# Varying a nanobody against a bacterial DUF86 domain-containing protein

A surface that mixes oily and charged side chains poses a chemical problem: covering it displaces water that its polar groups would otherwise keep. This mostly helical site on a bacterial DUF86 domain-containing protein is such a surface.

Target sequence: MAIDNITRLHHMIDAAKEAIAFANGKCREDLESDRLLLLALVKDLEIIGEAASKLTPEIRACYPQLPWIDIITMRNRLVHEYFGIDESIVWDTVTKDLHPLIEELEIILQHETVNAN

Starting nanobody: QVQLQESGGGLVQPGSSLRLSCAASGFDFEIFAMAWVRQAPGKGPEWVSSIYGRSDKTWYATSVKGRFSISRDNPSKTLYLQMNSLRPEDSAVYYCARGISFAGAMGLGYRGQGTQVTVSS

All structures and outcomes here are computed predictions about the interface, not measurements. Every change is in the nanobody, and numbering runs sequentially along each chain.

## F102->K

In the binder's CDR3 loop, F102 nestles among target L45, I48, I71, M74, T93, L98 and L101. Should F102->K bind worse than the start, our first running best?

Yes, it is predicted to bind far worse. No reliable pose emerges, probably because this oily pocket cannot accommodate a buried charge.

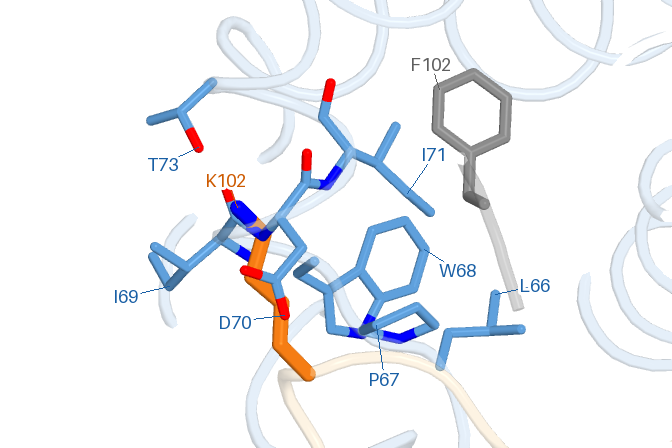
F102->K overlaid on the earlier pose near target D70 and I71, with the old side chain gray, the new orange and the target blue. Dashes in these pictures mark polar contacts in a single prediction; the discussion ignores those that don't recur across predictions.

## S101->Y and G109->H

Binder S101 hydrogen-bonds to target D97, while G109 grazes target Q65. With S101->Y and G109->H, would the complex be more or less stable?

Far less stable, in the model, with no dependable placement. Either ring might crowd the interface.

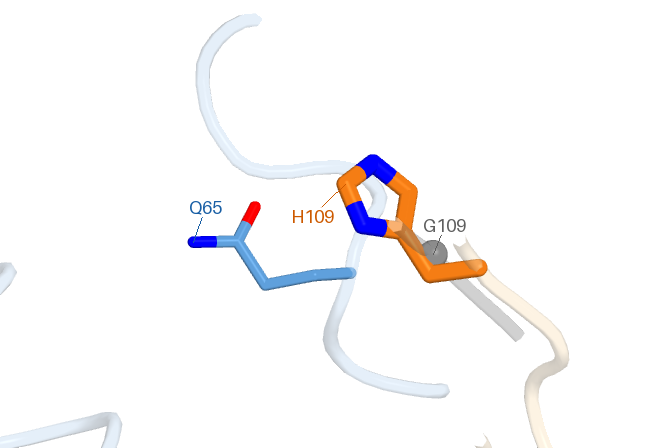
G109->H beside target Q65.

## I31->Y and Y52->S

In CDR1, I31 touches target H99, P100 and E103; in CDR2, Y52 rests against target K96. Does a variant with I31->Y and Y52->S at least match the running best?

No, it is predicted to fall far short, and its pose is uncertain. Added bulk at 31 or lost packing at 52 could be responsible.

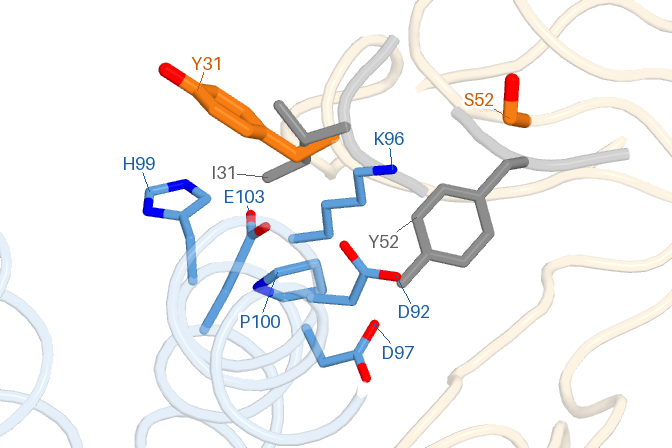
I31->Y and Y52->S with target K96, H99, P100 and E103.

## A105->D

CDR3's A105 lies against target D70. Is A105->D likely to harm binding?

Yes, severe harm is predicted. The model settles on no trustworthy arrangement, but repulsion between neighboring carboxylates is a plausible cause.

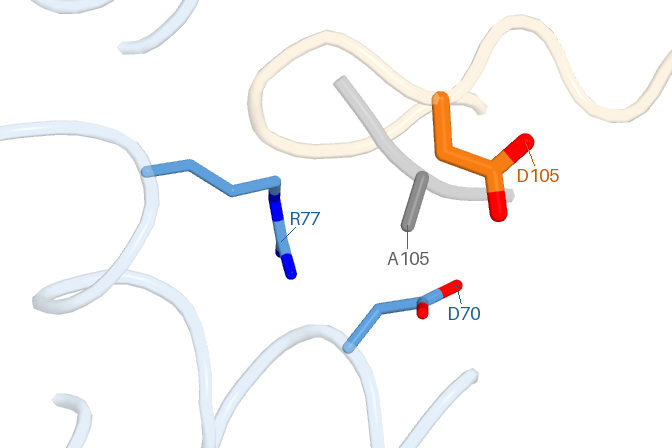
A105->D near target D70 and R77.

## I100->L and A105->G

CDR3's I100 fits against target L66, P67, L101 and E104, and A105 meets target D70. How does a variant with I100->L and A105->G compare with the running best?

It is predicted to bind much worse, and where it sits is unclear. Leucine branches differently and glycine adds flexibility, so either could unsettle the loop.

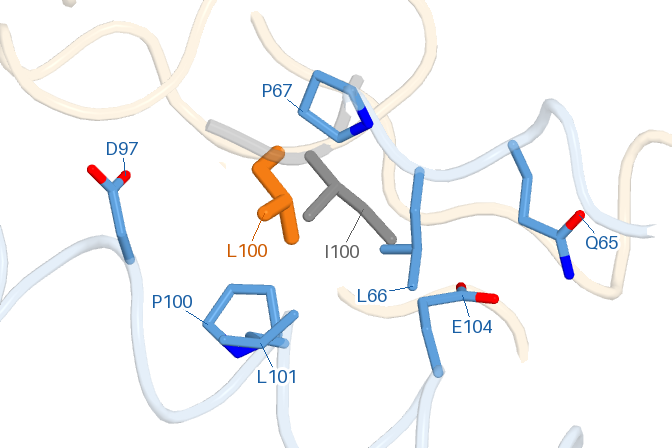
I100->L among target L66, P67, L101 and E104.

## Y52->S and I100->L

Binder Y52 leans on target K96, and I100 covers the patch around target L66. Does pairing Y52->S with I100->L improve binding, or is it a liability?

It is a large predicted liability, leaving the pose unresolved. Both changes may weaken packing, but neither has been tested alone.

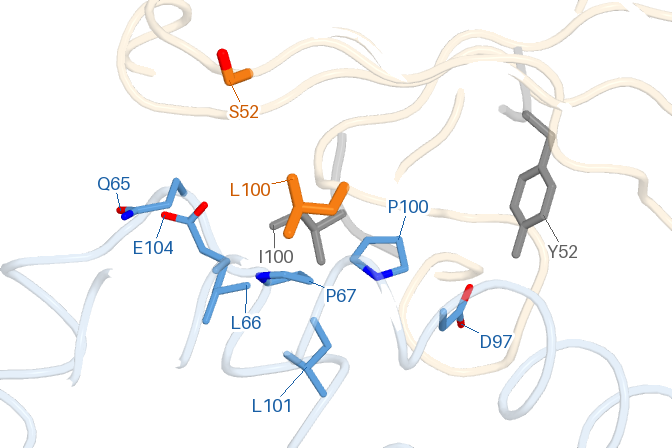
I100->L and Y52->S, with target L66, P67 and D97.

## D28->T

CDR1's D28 sits near target E103, another negative charge. Should D28->T bind worse than the running best?

No, it is predicted to bind far better, and it becomes the running best. T28 makes both backbone and side-chain hydrogen bonds with target E103. A neutral hydroxyl apparently replaces repulsion with attraction.

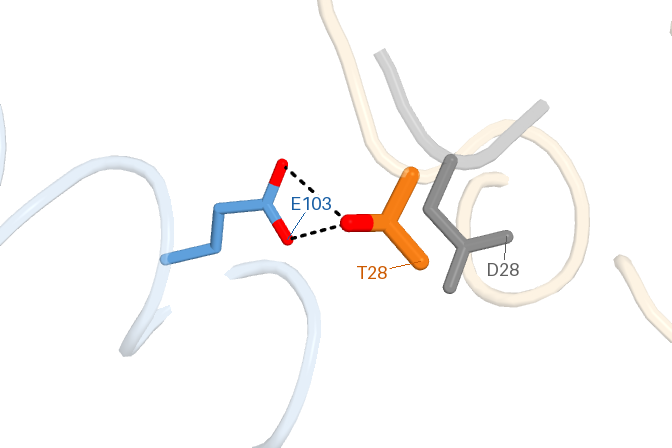
D28->T beside target E103.

## F27->L and I100->V

CDR1's F27 brushes target E103, while I100 now contacts target L66, P67 and E104. Would F27->L with I100->V make the complex more or less stable?

Much less stable, as modelled. L27 still brushes target E103, which binder I31 now contacts, and V100 trades target P67 for L101. The shorter valine may fit less snugly, though these small shifts hardly explain so large a loss.

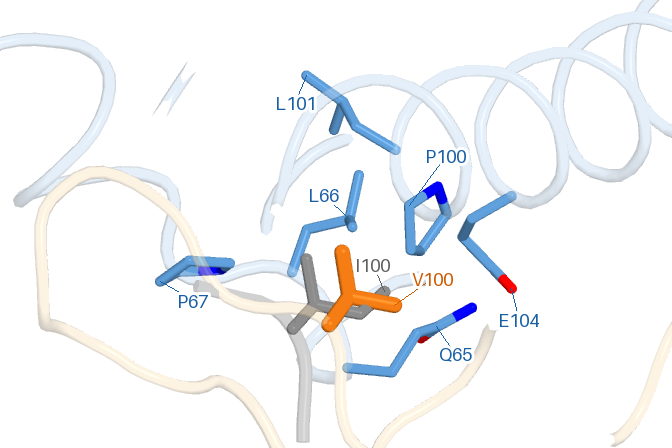
I100->V with target L66, P67, L101 and E104.

## Y52->L and Y110->H

Binder Y52 lies against target K96, and CDR3's Y110 against target Q65. Do Y52->L and Y110->H clear the bar set by the running best?

No, the prediction falls far below it and offers no credible pose. One or both contacts may need tyrosine's broad ring.

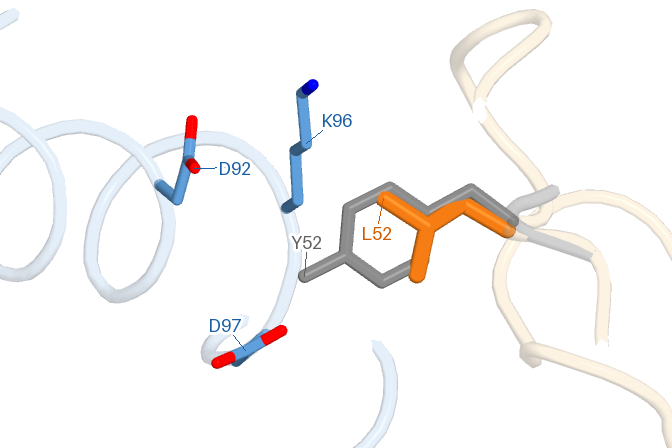
Y52->L overlaid on the earlier pose near target D92, K96 and D97.

## R98->T

At the base of CDR3, R98 forms a salt bridge with target E104. Is R98->T likely to be harmful?

Yes, predicted binding suffers greatly, and the placement becomes uncertain. Threonine lacks arginine's charge and reach, so losing the bridge is the likely cause.

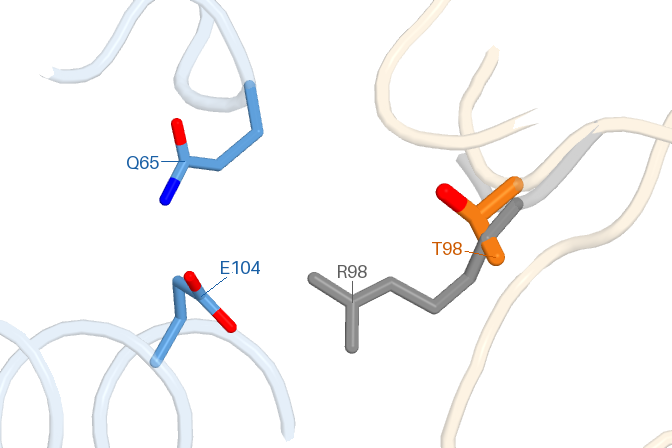
R98->T overlaid on the earlier pose near target Q65 and E104.

## I100->V and A103->Y

Binder I100 contacts target L66, P67 and E104. CDR3's A103 touches target M74 and makes backbone hydrogen bonds with target R77 and T93. Is binding better or worse with I100->V and A103->Y?

Predicted binding drops steeply, without a convincing pose. Tyrosine may be too large for this close approach, although valine could also contribute.

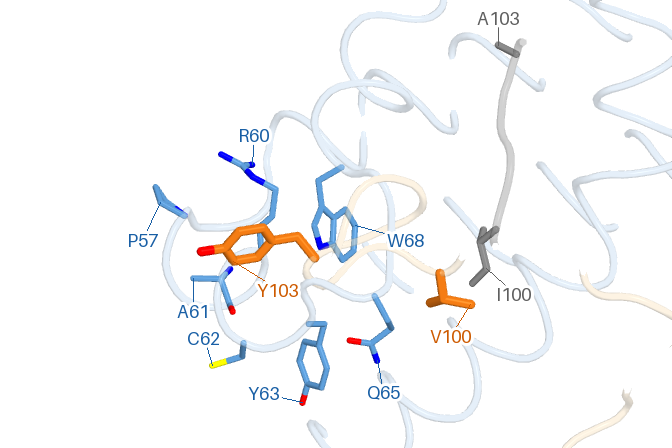
A103->Y and I100->V overlaid on the earlier pose, with target R60, Y63, Q65 and W68.

## S101->R and A105->R

Binder S101 now only skims target D97, and A105 rests on target D70. Do S101->R and A105->R help or hinder?

They improve predicted binding, and both enter the running best. R101 forms a salt bridge with target D97, and R105 with target D70. R105 also lies against target R77, where the like charge seems outweighed by the pair's added packing and attraction.

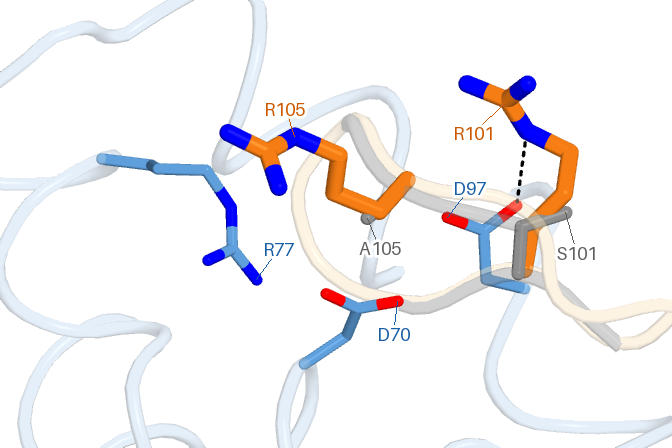
S101->R and A105->R with target D70, R77 and D97.

## I31->M

Binder I31 sits against target H99 and P100. Should I31->M bind worse than the running best?

Yes, it is expected to bind worse. M31 keeps target H99 but loses P100, suggesting that an unbranched chain covers this spot less well.

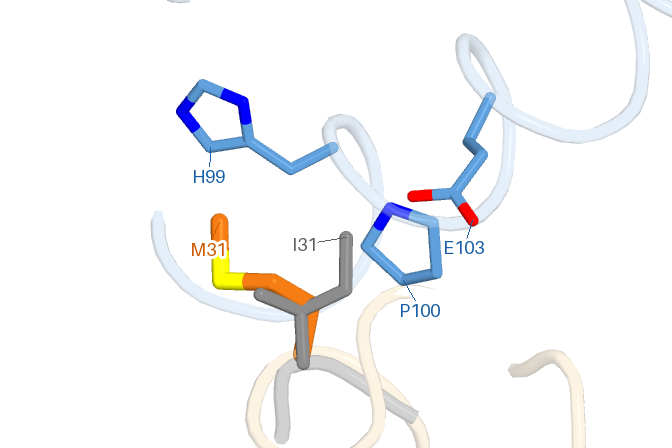
I31->M near target H99, P100 and E103.

## R101->E and R105->G

Binder R101 and R105 pair with target D97 and D70, respectively. Would R101->E and R105->G stabilize or destabilize the complex?

The modelled complex is far less stable. E101 puts a negative charge beside target D97, and G105 scarcely reaches target P67 and D70. Binder F102 loses target L45, while A103 swaps a backbone bond from target T93 to D97. Repulsion and lost packing probably combine.

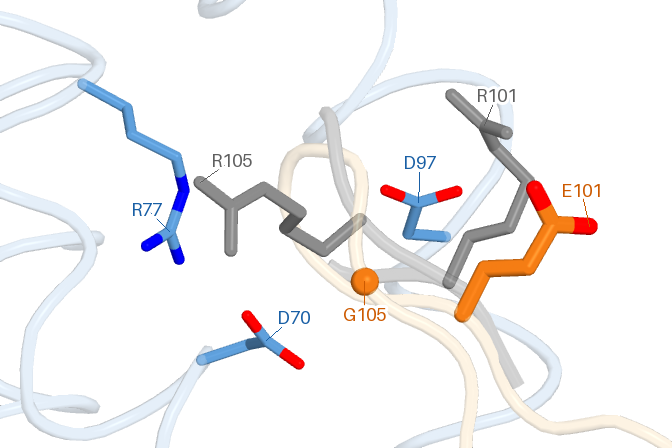
R101->E and R105->G with target D70, R77 and D97.

## R101->S and G107->V

Binder R101 bridges to target D97, while CDR3's G107 hardly meets target P67. Is a variant with R101->S and G107->V at least as good as the running best?

Yes, it is predicted to surpass it, and both changes carry forward. V107 spreads against target Q65, L66 and P67, while S101 and the A103 backbone hydrogen-bond to target D97. Binder A103 loses target M74, and R105 its bridge to target D70. Valine's new packing plausibly helps offset these losses, though its effect is not isolated.

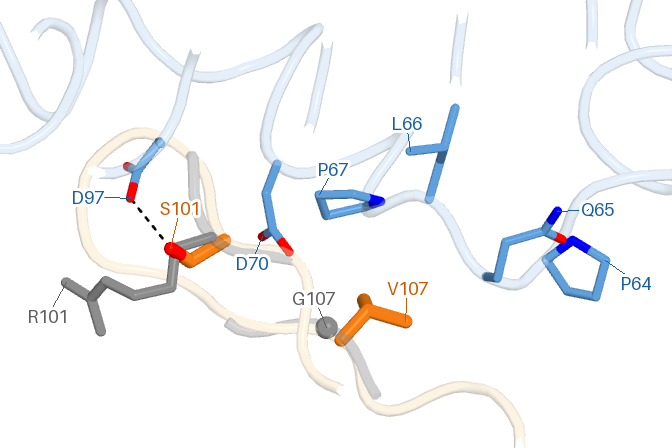
G107->V and R101->S with target Q65, L66, P67 and D97.

## F32->N

CDR1's F32 covers target P100 and E103. Is F32->N likely to hurt binding?

Yes, the predicted harm is large. N32 makes only glancing contact with either, presumably because a small amide cannot replace an aromatic face against proline.

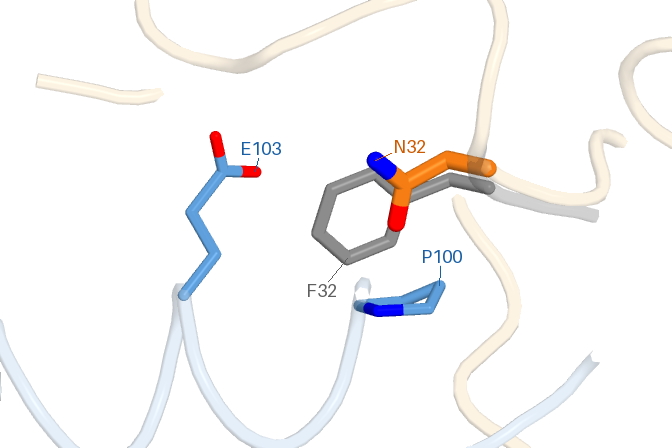
F32->N beside target P100 and E103.

## F27->R and F32->H

Binder F27 grazes target E103, and F32 presses against target P100 and E103. Does a variant with F27->R and F32->H bind better or worse than the running best?

Far worse, the model predicts. R27 remains peripheral, and H32 exchanges packing for a hydrogen bond to target E103. Binder T28 gains packing on that glutamate but loses its backbone bond, while V107 loses target Q65 and L66. The new contacts seem too little compensation.

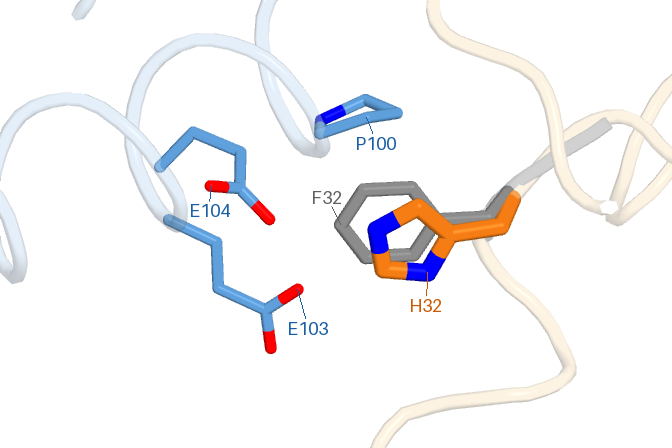
F32->H near target P100, E103 and E104.

## I31->L and R105->S

Binder I31 touches target H99 and P100, and R105 lies along target D70 and R77. Are I31->L and R105->S an improvement or a liability?

They are a predicted liability. L31 keeps the same partners; S105 hydrogen-bonds to target D70 but no longer reaches R77. Binder Y110 also loses a hydrogen bond to target E104. Reduced coverage may matter, as may leucine's shape.

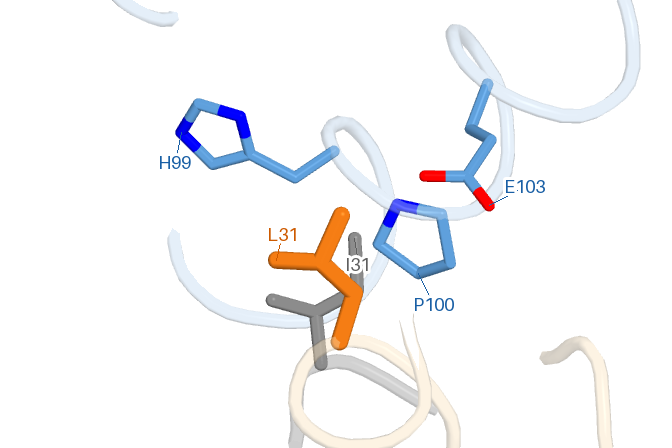
I31->L near target H99, P100 and E103.

## What this target wants from a binder

The overall best carries D28->T, A105->R and G107->V, with serine restored at 101, and is predicted to bind far better than the start.

Final nanobody: QVQLQESGGGLVQPGSSLRLSCAASGFTFEIFAMAWVRQAPGKGPEWVSSIYGRSDKTWYATSVKGRFSISRDNPSKTLYLQMNSLRPEDSAVYYCARGISFAGRMVLGYRGQGTQVTVSS

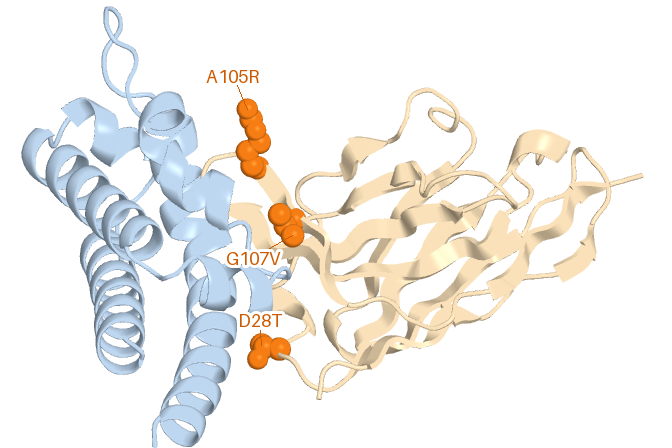
The final complex, with the target pale blue, the binder pale orange and side chains differing from the start as orange spheres.

The predictions favor a hydrophobic CDR3 core: F102 in the pocket around target I71 and L98, with I100 and V107 against target L66 and P67. In CDR1, they favor branched I31 and aromatic F32 over target P100.

Around this core, they favor neutral, hydrogen-bonding T28 beside target E103 and positive R98 opposite target E104. Small S101 and A103 near target D97, long R105 along target D70, and tyrosines at 52 and 110 also feature, though their support comes from paired changes.

The predictions argue against burying charge at 102, placing acids beside target D70, D97 or E103, and trading broad packing for a lone hydrogen bond.